Scientist: This site on the ribonuclease P protein component of Campylobacter corcagiensis mixes charged side chains with aromatic and aliphatic ones. How does a nanobody cover the greasy parts without burying charges unpartnered?

The target sequence is: MGGLVEFSPVKSQEFSIVYEKAKKWHCDPAVVYYLASSDNKFGVIASKKIGNAVKRNRAKRVVRAAFLELKDRLKPGIYVIITRANINDMEFSSVVKSLKWSFKRLEAEK

The starting nanobody is: EVQLVESGGGLVQAGGSLRLSCVASGITISDDIMAWYRQPPGNERDWVATIFDGNTYYADSVKGRFTVSRDNAKNTLYLQMNSLEPEDTATYYCWDIDDDIWGQGTLVTVSS

Modelled complex:
């Protein structure tokens, strides 16, 4: 039943809750935050260190695509993924594998 | 070599103020997502503040009293700490989230 779970955007004021209370994991393309919640929320952040706006938007699209592949395996909650510059040099399949591993380490997989 | 070096810690009486600095060398932090954490004696590191794209975020315990900022010309992250309380006693660390680099910390002791 892929694609049936919906995630809404993380709102600006919710980032403080995530930074304070979420579990976090560092992987090659990203830092992944997970906070267990009955609400399903997803946000992706790319710092200016990634590069110009084109590179940042591309990095965000890669993370969103990888999240969409994995989301139906995930527990409910608030997910924030901060992209790292390494993502620019990674194949998409490697990004998916890294995020999947991170979700496993965060105990976010069903 | 890449380093983050915190300074500005010390002993201060309750109600006082301190400004912490985190100077980066070997990297430029102007575009990075940066954070302050603190580790009270005998406890785990707690999140204090994050600065991202000109936006700032604070733990509830410090909101209204602490201000994170940076000076890109000096490659330096700041934490202005006002109305200090004994519960603010901790070693304060800066963290470059993009590069996953931590400073060595600076001790802040707030006496009553």
């Amino acid at each position: 039943m892929g694609g049936l779970v919906e995630f809404s955007p993380v709102k600006s004021q919710e980032f403080s809750i995530v930074y304070e209370k979420a579990k976090k994991w560092h992987c090659d393309p990203a830092v992944v935050y997970y906070l267990a919640s009955s609400d399903n929320k997803f946000g992706v952040i790319a710092s200016k260190k990634i590069g110009n706006a084109v590179k940042r938007n591309r990095a965000k699209r890669v993370v969103r695509a990888a999240f969409l592949e994995l989301k139906d395996r995930l527990k409910p909650g608030i997910y924030v993924i901060i992209t790292r510059a390494n993502i620019n040099d990674m194949e998409f399949s490697s990004v998916v594998k890294s995020l999947k591993w991170s979700f496993k380490r965060l105990e976010a997989e069903k | 070599e890449v380093q983050l070096v915190e300074s500005g810690g010390g002993l201060v009486q309750a109600g006082g103020s301190l400004r912490l600095s985190c100077v980066a060398s070997g990297i430029t932090i102007s575009d990075d997502i940066m954070a302050w954490y603190r580790q009270p004696p005998g406890n785990e590191r707690d999140w204090v503040a994050t600065i991202f794209d000109g936006n700032t975020y604070y733990a509830d315990s410090v909101k209204g009293r602490f201000t994170v900022s940076r000076d890109n010309a000096k490659n330096t992250l700041y934490l202005q700490m006002n109305s200090l309380e004994p519960e603010d006693t901790a070693t304060y660390y800066c963290w470059d989230i993009d590069d996953d680099i931590w400073g060595q910390g600076t001790l802040v002791t707030v006496s009553s």

Colleague: Every structure and binding outcome here comes from computation, with nothing measured experimentally. Numbering runs sequentially along each chain, without an antibody scheme.

Scientist: All substitutions are in the nanobody. What does Phe52Arg do in CDR2?

Colleague: Phe52's contacts are unknown, since the starting design has no reliable placement. The substitution is expected to enhance affinity greatly, making this the current lead. Arg52 rests against target Ile45, where a flexible chain with a polar tip may fit better than a rigid ring.

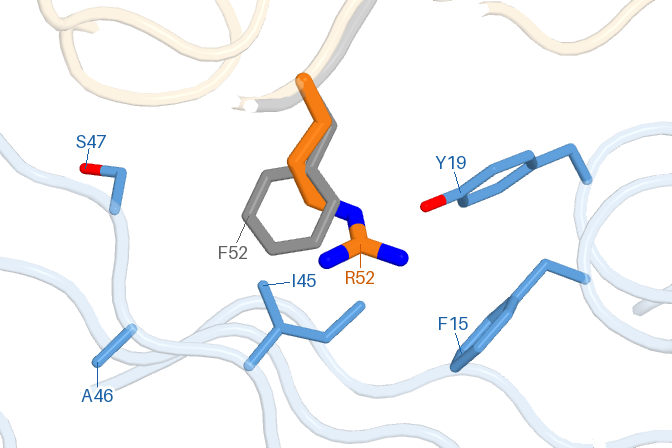
Phe52Arg near target Phe15, Tyr19 and Ile45, with the old side chain gray, the new one orange and target residues blue. Each close-up shows one of several predicted models, with close polar atoms joined by dashes; the text goes by what most predictions agree on, which may be fewer bonds.

Scientist: What about Asp31Glu in CDR1 with Asp99Gly in CDR3?

Colleague: Asp31 lies against target Lys48, and Asp99 forms a salt bridge with target Lys49. The pair is predicted to be neutral, so the lead stands. Glu31 keeps its contact, while Gly99 only grazes target Arg84. The bridge may be dispensable, unless Glu31 compensates.

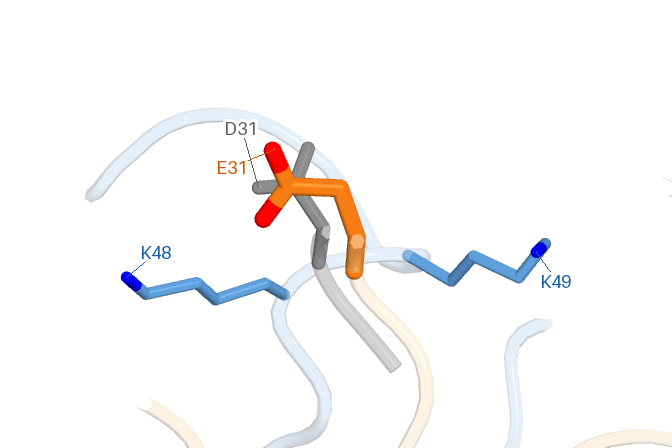
Asp31Glu beside target Lys48 and Lys49.

Scientist: And Ala59Gly in CDR2?

Colleague: Ala59 just brushes target Glu20. The design ranks about level and is set aside. Glycine makes similarly faint contact, suggesting the methyl group contributes little.

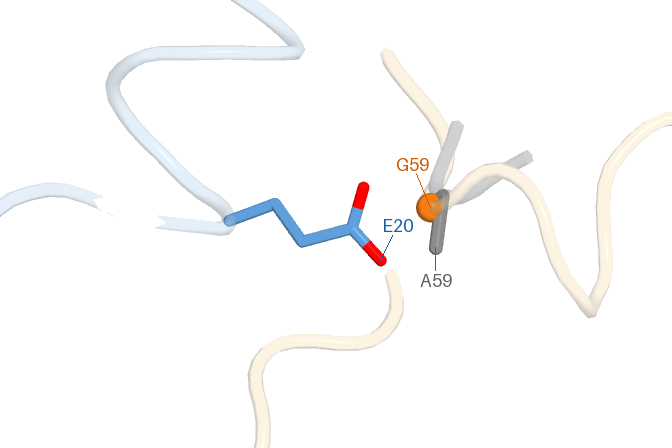
Ala59Gly beside target Glu20.

Scientist: How does Tyr57Leu fare in the same loop?

Colleague: Tyr57 sits against Phe15 and Tyr19 on a target helix. With leucine, the nanobody is predicted to bind far worse. It has no dependable pose, perhaps because a branched aliphatic chain cannot replace a flat ring among aromatics.

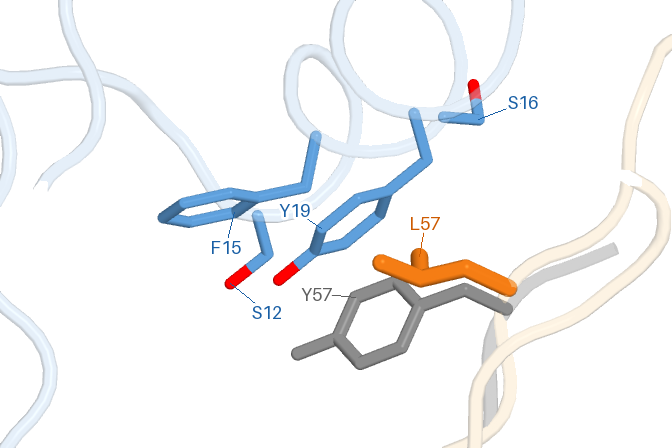
Tyr57Leu near target Phe15 and Tyr19.

Scientist: What happens with Arg52Met?

Colleague: Arg52 contacts target Ile45, and replacing it is expected to reduce affinity. Methionine still reaches that residue, so the contacts leave the difference unexplained. Arginine's charged tip may matter.

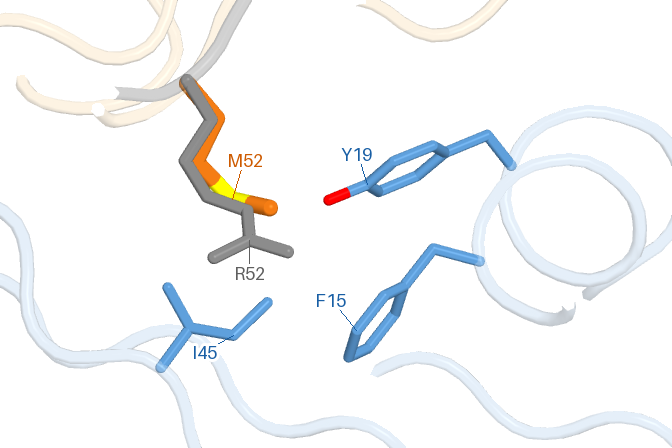
Arg52Met near target Phe15, Tyr19 and Ile45.

Scientist: And Asp100Glu in CDR3?

Colleague: Asp100 touches and hydrogen-bonds to His26 on a target strand. This design ranks lower than the lead. Glu100 keeps the contact without the bond, so the extra methylene probably positions the carboxylate less well.

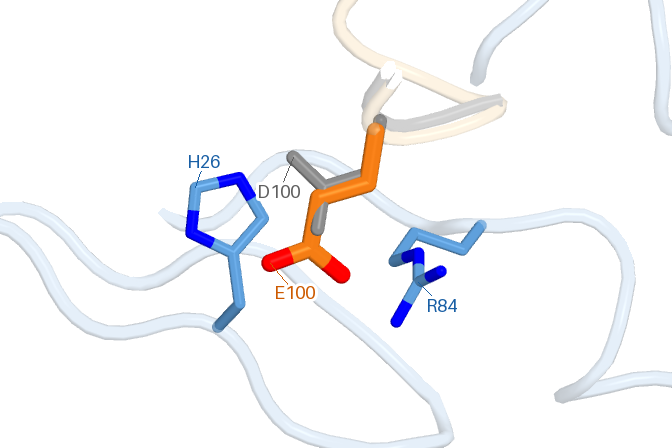
Asp100Glu near target His26 and Arg84.

Scientist: Suppose Ala59Leu comes with Ile97Tyr in CDR3?

Colleague: Ala59 skims target Glu20, while Ile97 leans on target Ile82. Together they are predicted to be deleterious substitutions. Leu59 presses against Glu20, and Tyr97 contacts target Val31 and Ile82, hydrogen-bonding to their backbones. But the pose shifts, separating binder Ile33 from target Ser47 and breaking binder Asp99's salt bridge. Those losses may outweigh the gains, even with binder Asp60 no longer near the like-charged target Glu20.

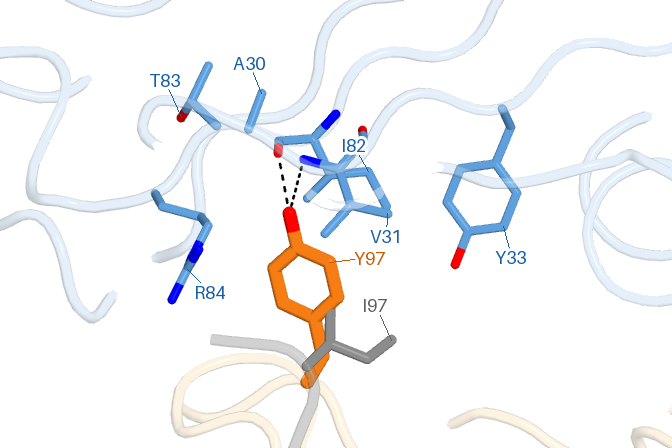
Ile97Tyr near target Val31, Tyr33 and Ile82.

Scientist: What of Tyr58Gly in CDR2 with Asp100Ser?

Colleague: Tyr58 scarcely meets target Ser16, and Asp100 bonds to target His26. This design is much less likely to bind, by the model, and cannot be placed reliably. Glycine might loosen the loop, or the lost carboxylate might matter; the pair cannot separate these effects.

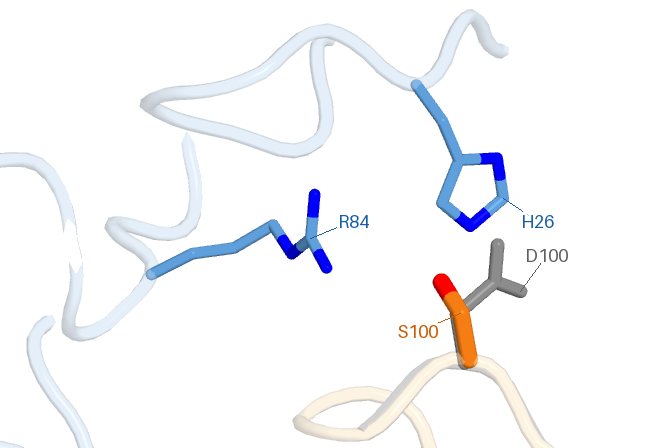
Asp100Ser overlaid on the earlier pose, near target His26 and Arg84.

Scientist: How about Tyr57Gln?

Colleague: This removes the ring lying against target Phe15 and Tyr19. The design ranks far lower, with no trustworthy pose. A polar amide presumably offers too little flat, nonpolar surface.

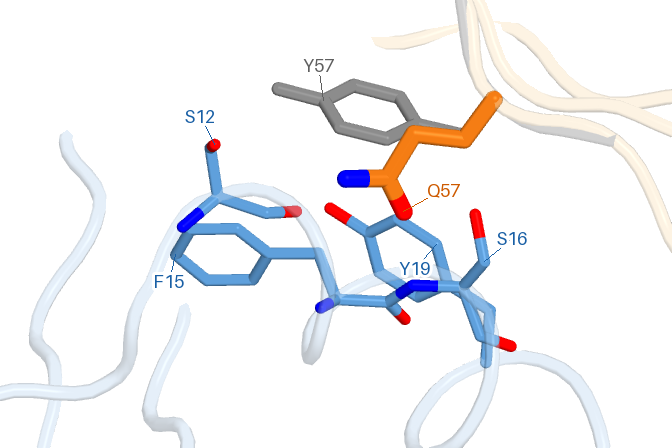
Tyr57Gln overlaid on the earlier pose, near target Phe15 and Tyr19.

Scientist: And Asp31Ser together with Asp99Tyr?

Colleague: These aspartates meet target Lys48 and Lys49, respectively. The combination is predicted to bind worse. Both replacements touch the same lysines, but the salt bridge disappears. Binder Arg52 gains contact with target Phe15, while binder Ile33 loses target Ser47. Removing two negative charges beside lysines plausibly costs attraction.

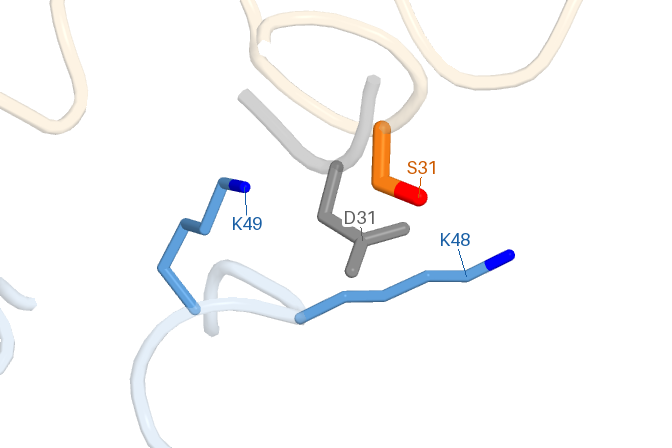
Asp31Ser beside target Lys48 and Lys49.

Scientist: What does Asp100Val do?

Colleague: It replaces the hydrogen-bond partner of target His26 and is expected to reduce affinity sharply. No convincing pose emerges. Alongside the glutamate result, this suggests the position prefers a side chain both short and polar.

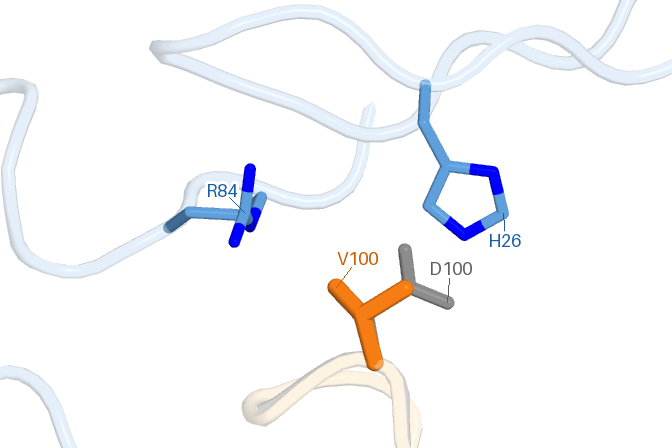
Asp100Val overlaid on the earlier pose, near target His26 and Arg84.

Scientist: And Asp98Trp, also in CDR3?

Colleague: Asp98 hydrogen-bonds to target Ser47 and lies against target Lys49. Tryptophan is predicted to be strongly deleterious. The placement becomes uncertain, possibly because an indole is too bulky for this polar spot.

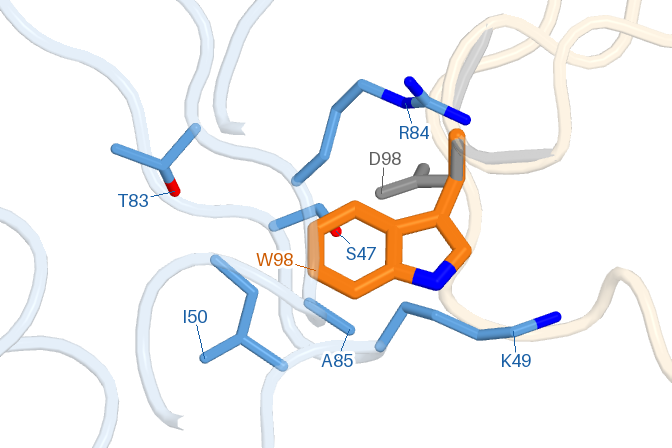
Asp98Trp overlaid on the earlier pose, near target Ser47, Lys49 and Arg84.

Scientist: Where does Tyr57Arg land?

Colleague: Tyrosine's partners are again target Phe15 and Tyr19. Arginine makes the nanobody far less likely to bind, by the model, leaving no settled pose. Its flat but charged tip apparently cannot stand in for the ring.

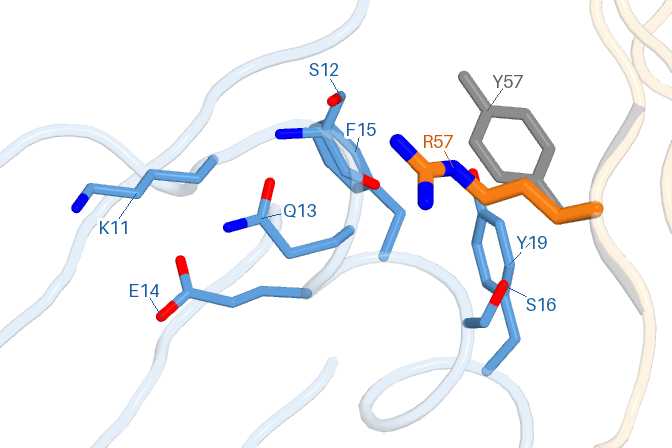
Tyr57Arg overlaid on the earlier pose, near target Phe15, Ser16 and Tyr19.

Scientist: What about Thr28Asn in CDR1?

Colleague: Thr28 makes only glancing contact with target Lys49. Predicted affinity is essentially unchanged, and the lead stays. Asparagine is equally peripheral, which probably explains the indifference.

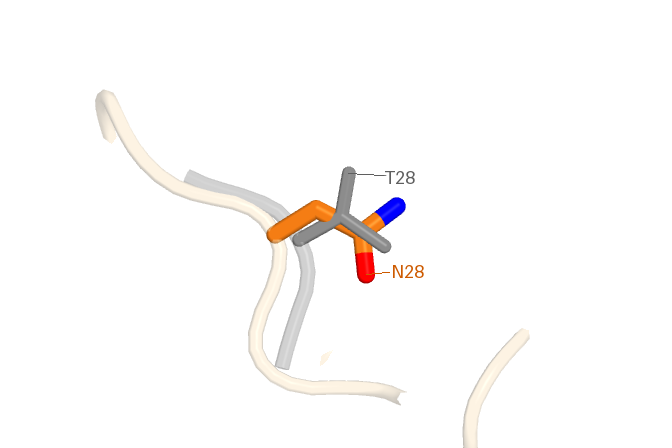
Thr28Asn, with no target residue close enough to draw.

Scientist: How do Asp32Glu in CDR1 and Trp95Tyr in CDR3 fare together?

Colleague: Asp32 lies against target Lys49 in a salt bridge, and Trp95 rests on target Lys24. The design ranks higher and becomes the current lead. Glu32 preserves both interactions, while Tyr95 hydrogen-bonds to Lys24. Elsewhere, binder Asp98 loses its Lys49 contact and binder Asp100 its bond to target His26, so that bond seems nonessential. Tyrosine's hydroxyl or glutamate's reach could explain the gain, but neither is isolated.

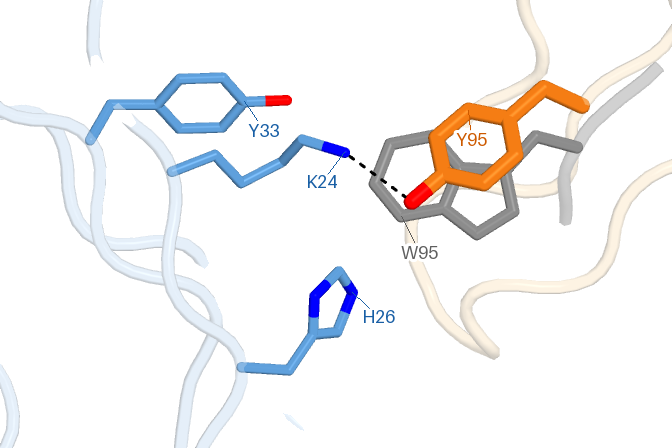
Trp95Tyr near target Lys24, His26 and Tyr33.

Scientist: What does Asp98Gln do on that lead?

Colleague: Here Asp98 hydrogen-bonds to target Ser47 and, through its backbone, to target Arg84. The substitution is predicted to be beneficial and is carried forward. Gln98 keeps both bonds, adds one to the backbone of target Thr83, and nestles against target Lys49 and Ile82. Binder Asp31 also gains a backbone hydrogen bond to Ser47. A longer, slender amide that can donate hydrogen bonds likely fits where tryptophan cannot.

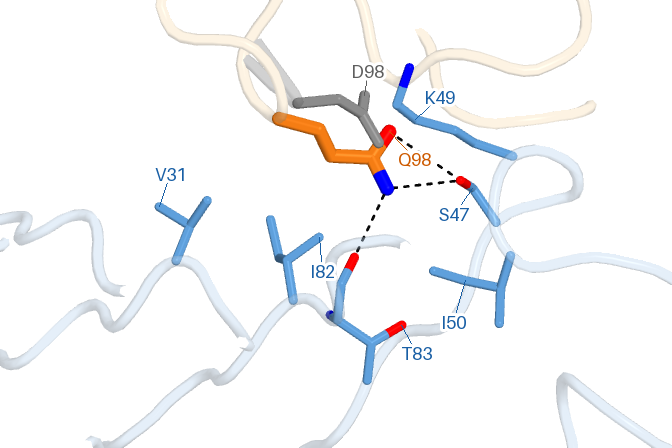
Asp98Gln near target Ser47, Lys49, Ile82 and Thr83.

Scientist: And Tyr57Val with Ile97Tyr?

Colleague: Tyr57 still meets target Phe15 and Tyr19, while Ile97's backbone hydrogen-bonds to target His26. This design is predicted to bind much worse and lacks a reliable pose. Losing the ring at 57 is a likely cause, though Tyr97 also appears in an earlier lower-ranking pair.

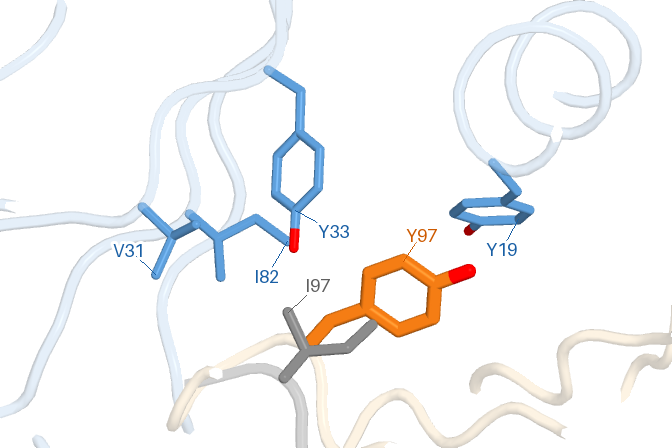
Ile97Tyr near target Tyr19, Val31, Tyr33 and Ile82.

Scientist: Which design ranks highest overall?

Colleague: The one carrying Asp32Glu, Phe52Arg, Trp95Tyr and Asp98Gln. It ranks far above the start, with a confidently predicted interface.

Its sequence is: EVQLVESGGGLVQAGGSLRLSCVASGITISDEIMAWYRQPPGNERDWVATIRDGNTYYADSVKGRFTVSRDNAKNTLYLQMNSLEPEDTATYYCYDIQDDIWGQGTLVTVSS

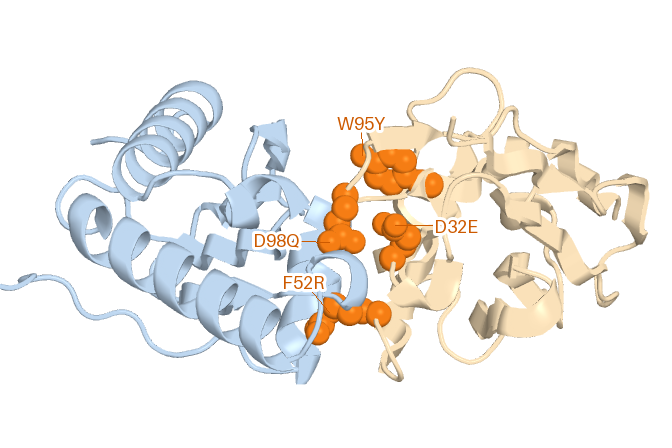
The final complex, with the target pale blue, the binder pale orange and side chains that differ from the start as orange spheres.

Scientist: So what does this target want from a binder?

Colleague: The predictions favor tyrosine at binder position 57 against target Phe15 and Tyr19, with binder Trp47 and Thr50 also covering Tyr19, and arginine at 52 against target Ile45. They favor acidic residues around target Lys48 and Lys49, supplied by binder Asp31, Glu32 and Asp99, with binder Ile33 against target Ser47 and Ile82. In CDR3, they prefer a slender hydrogen-bonding glutamine at 98 and a short aspartate at 100 beside target His26. Binder Tyr95 bonds to target Lys24, though it shares its credit with Glu32.

They disfavor nonaromatic replacements at binder position 57, phenylalanine or methionine at 52, a bulky ring at 98, and longer or hydrophobic residues at 100. Removing the acids at 31 and 99 together also looks costly, as does gaining local contacts while shifting the whole pose.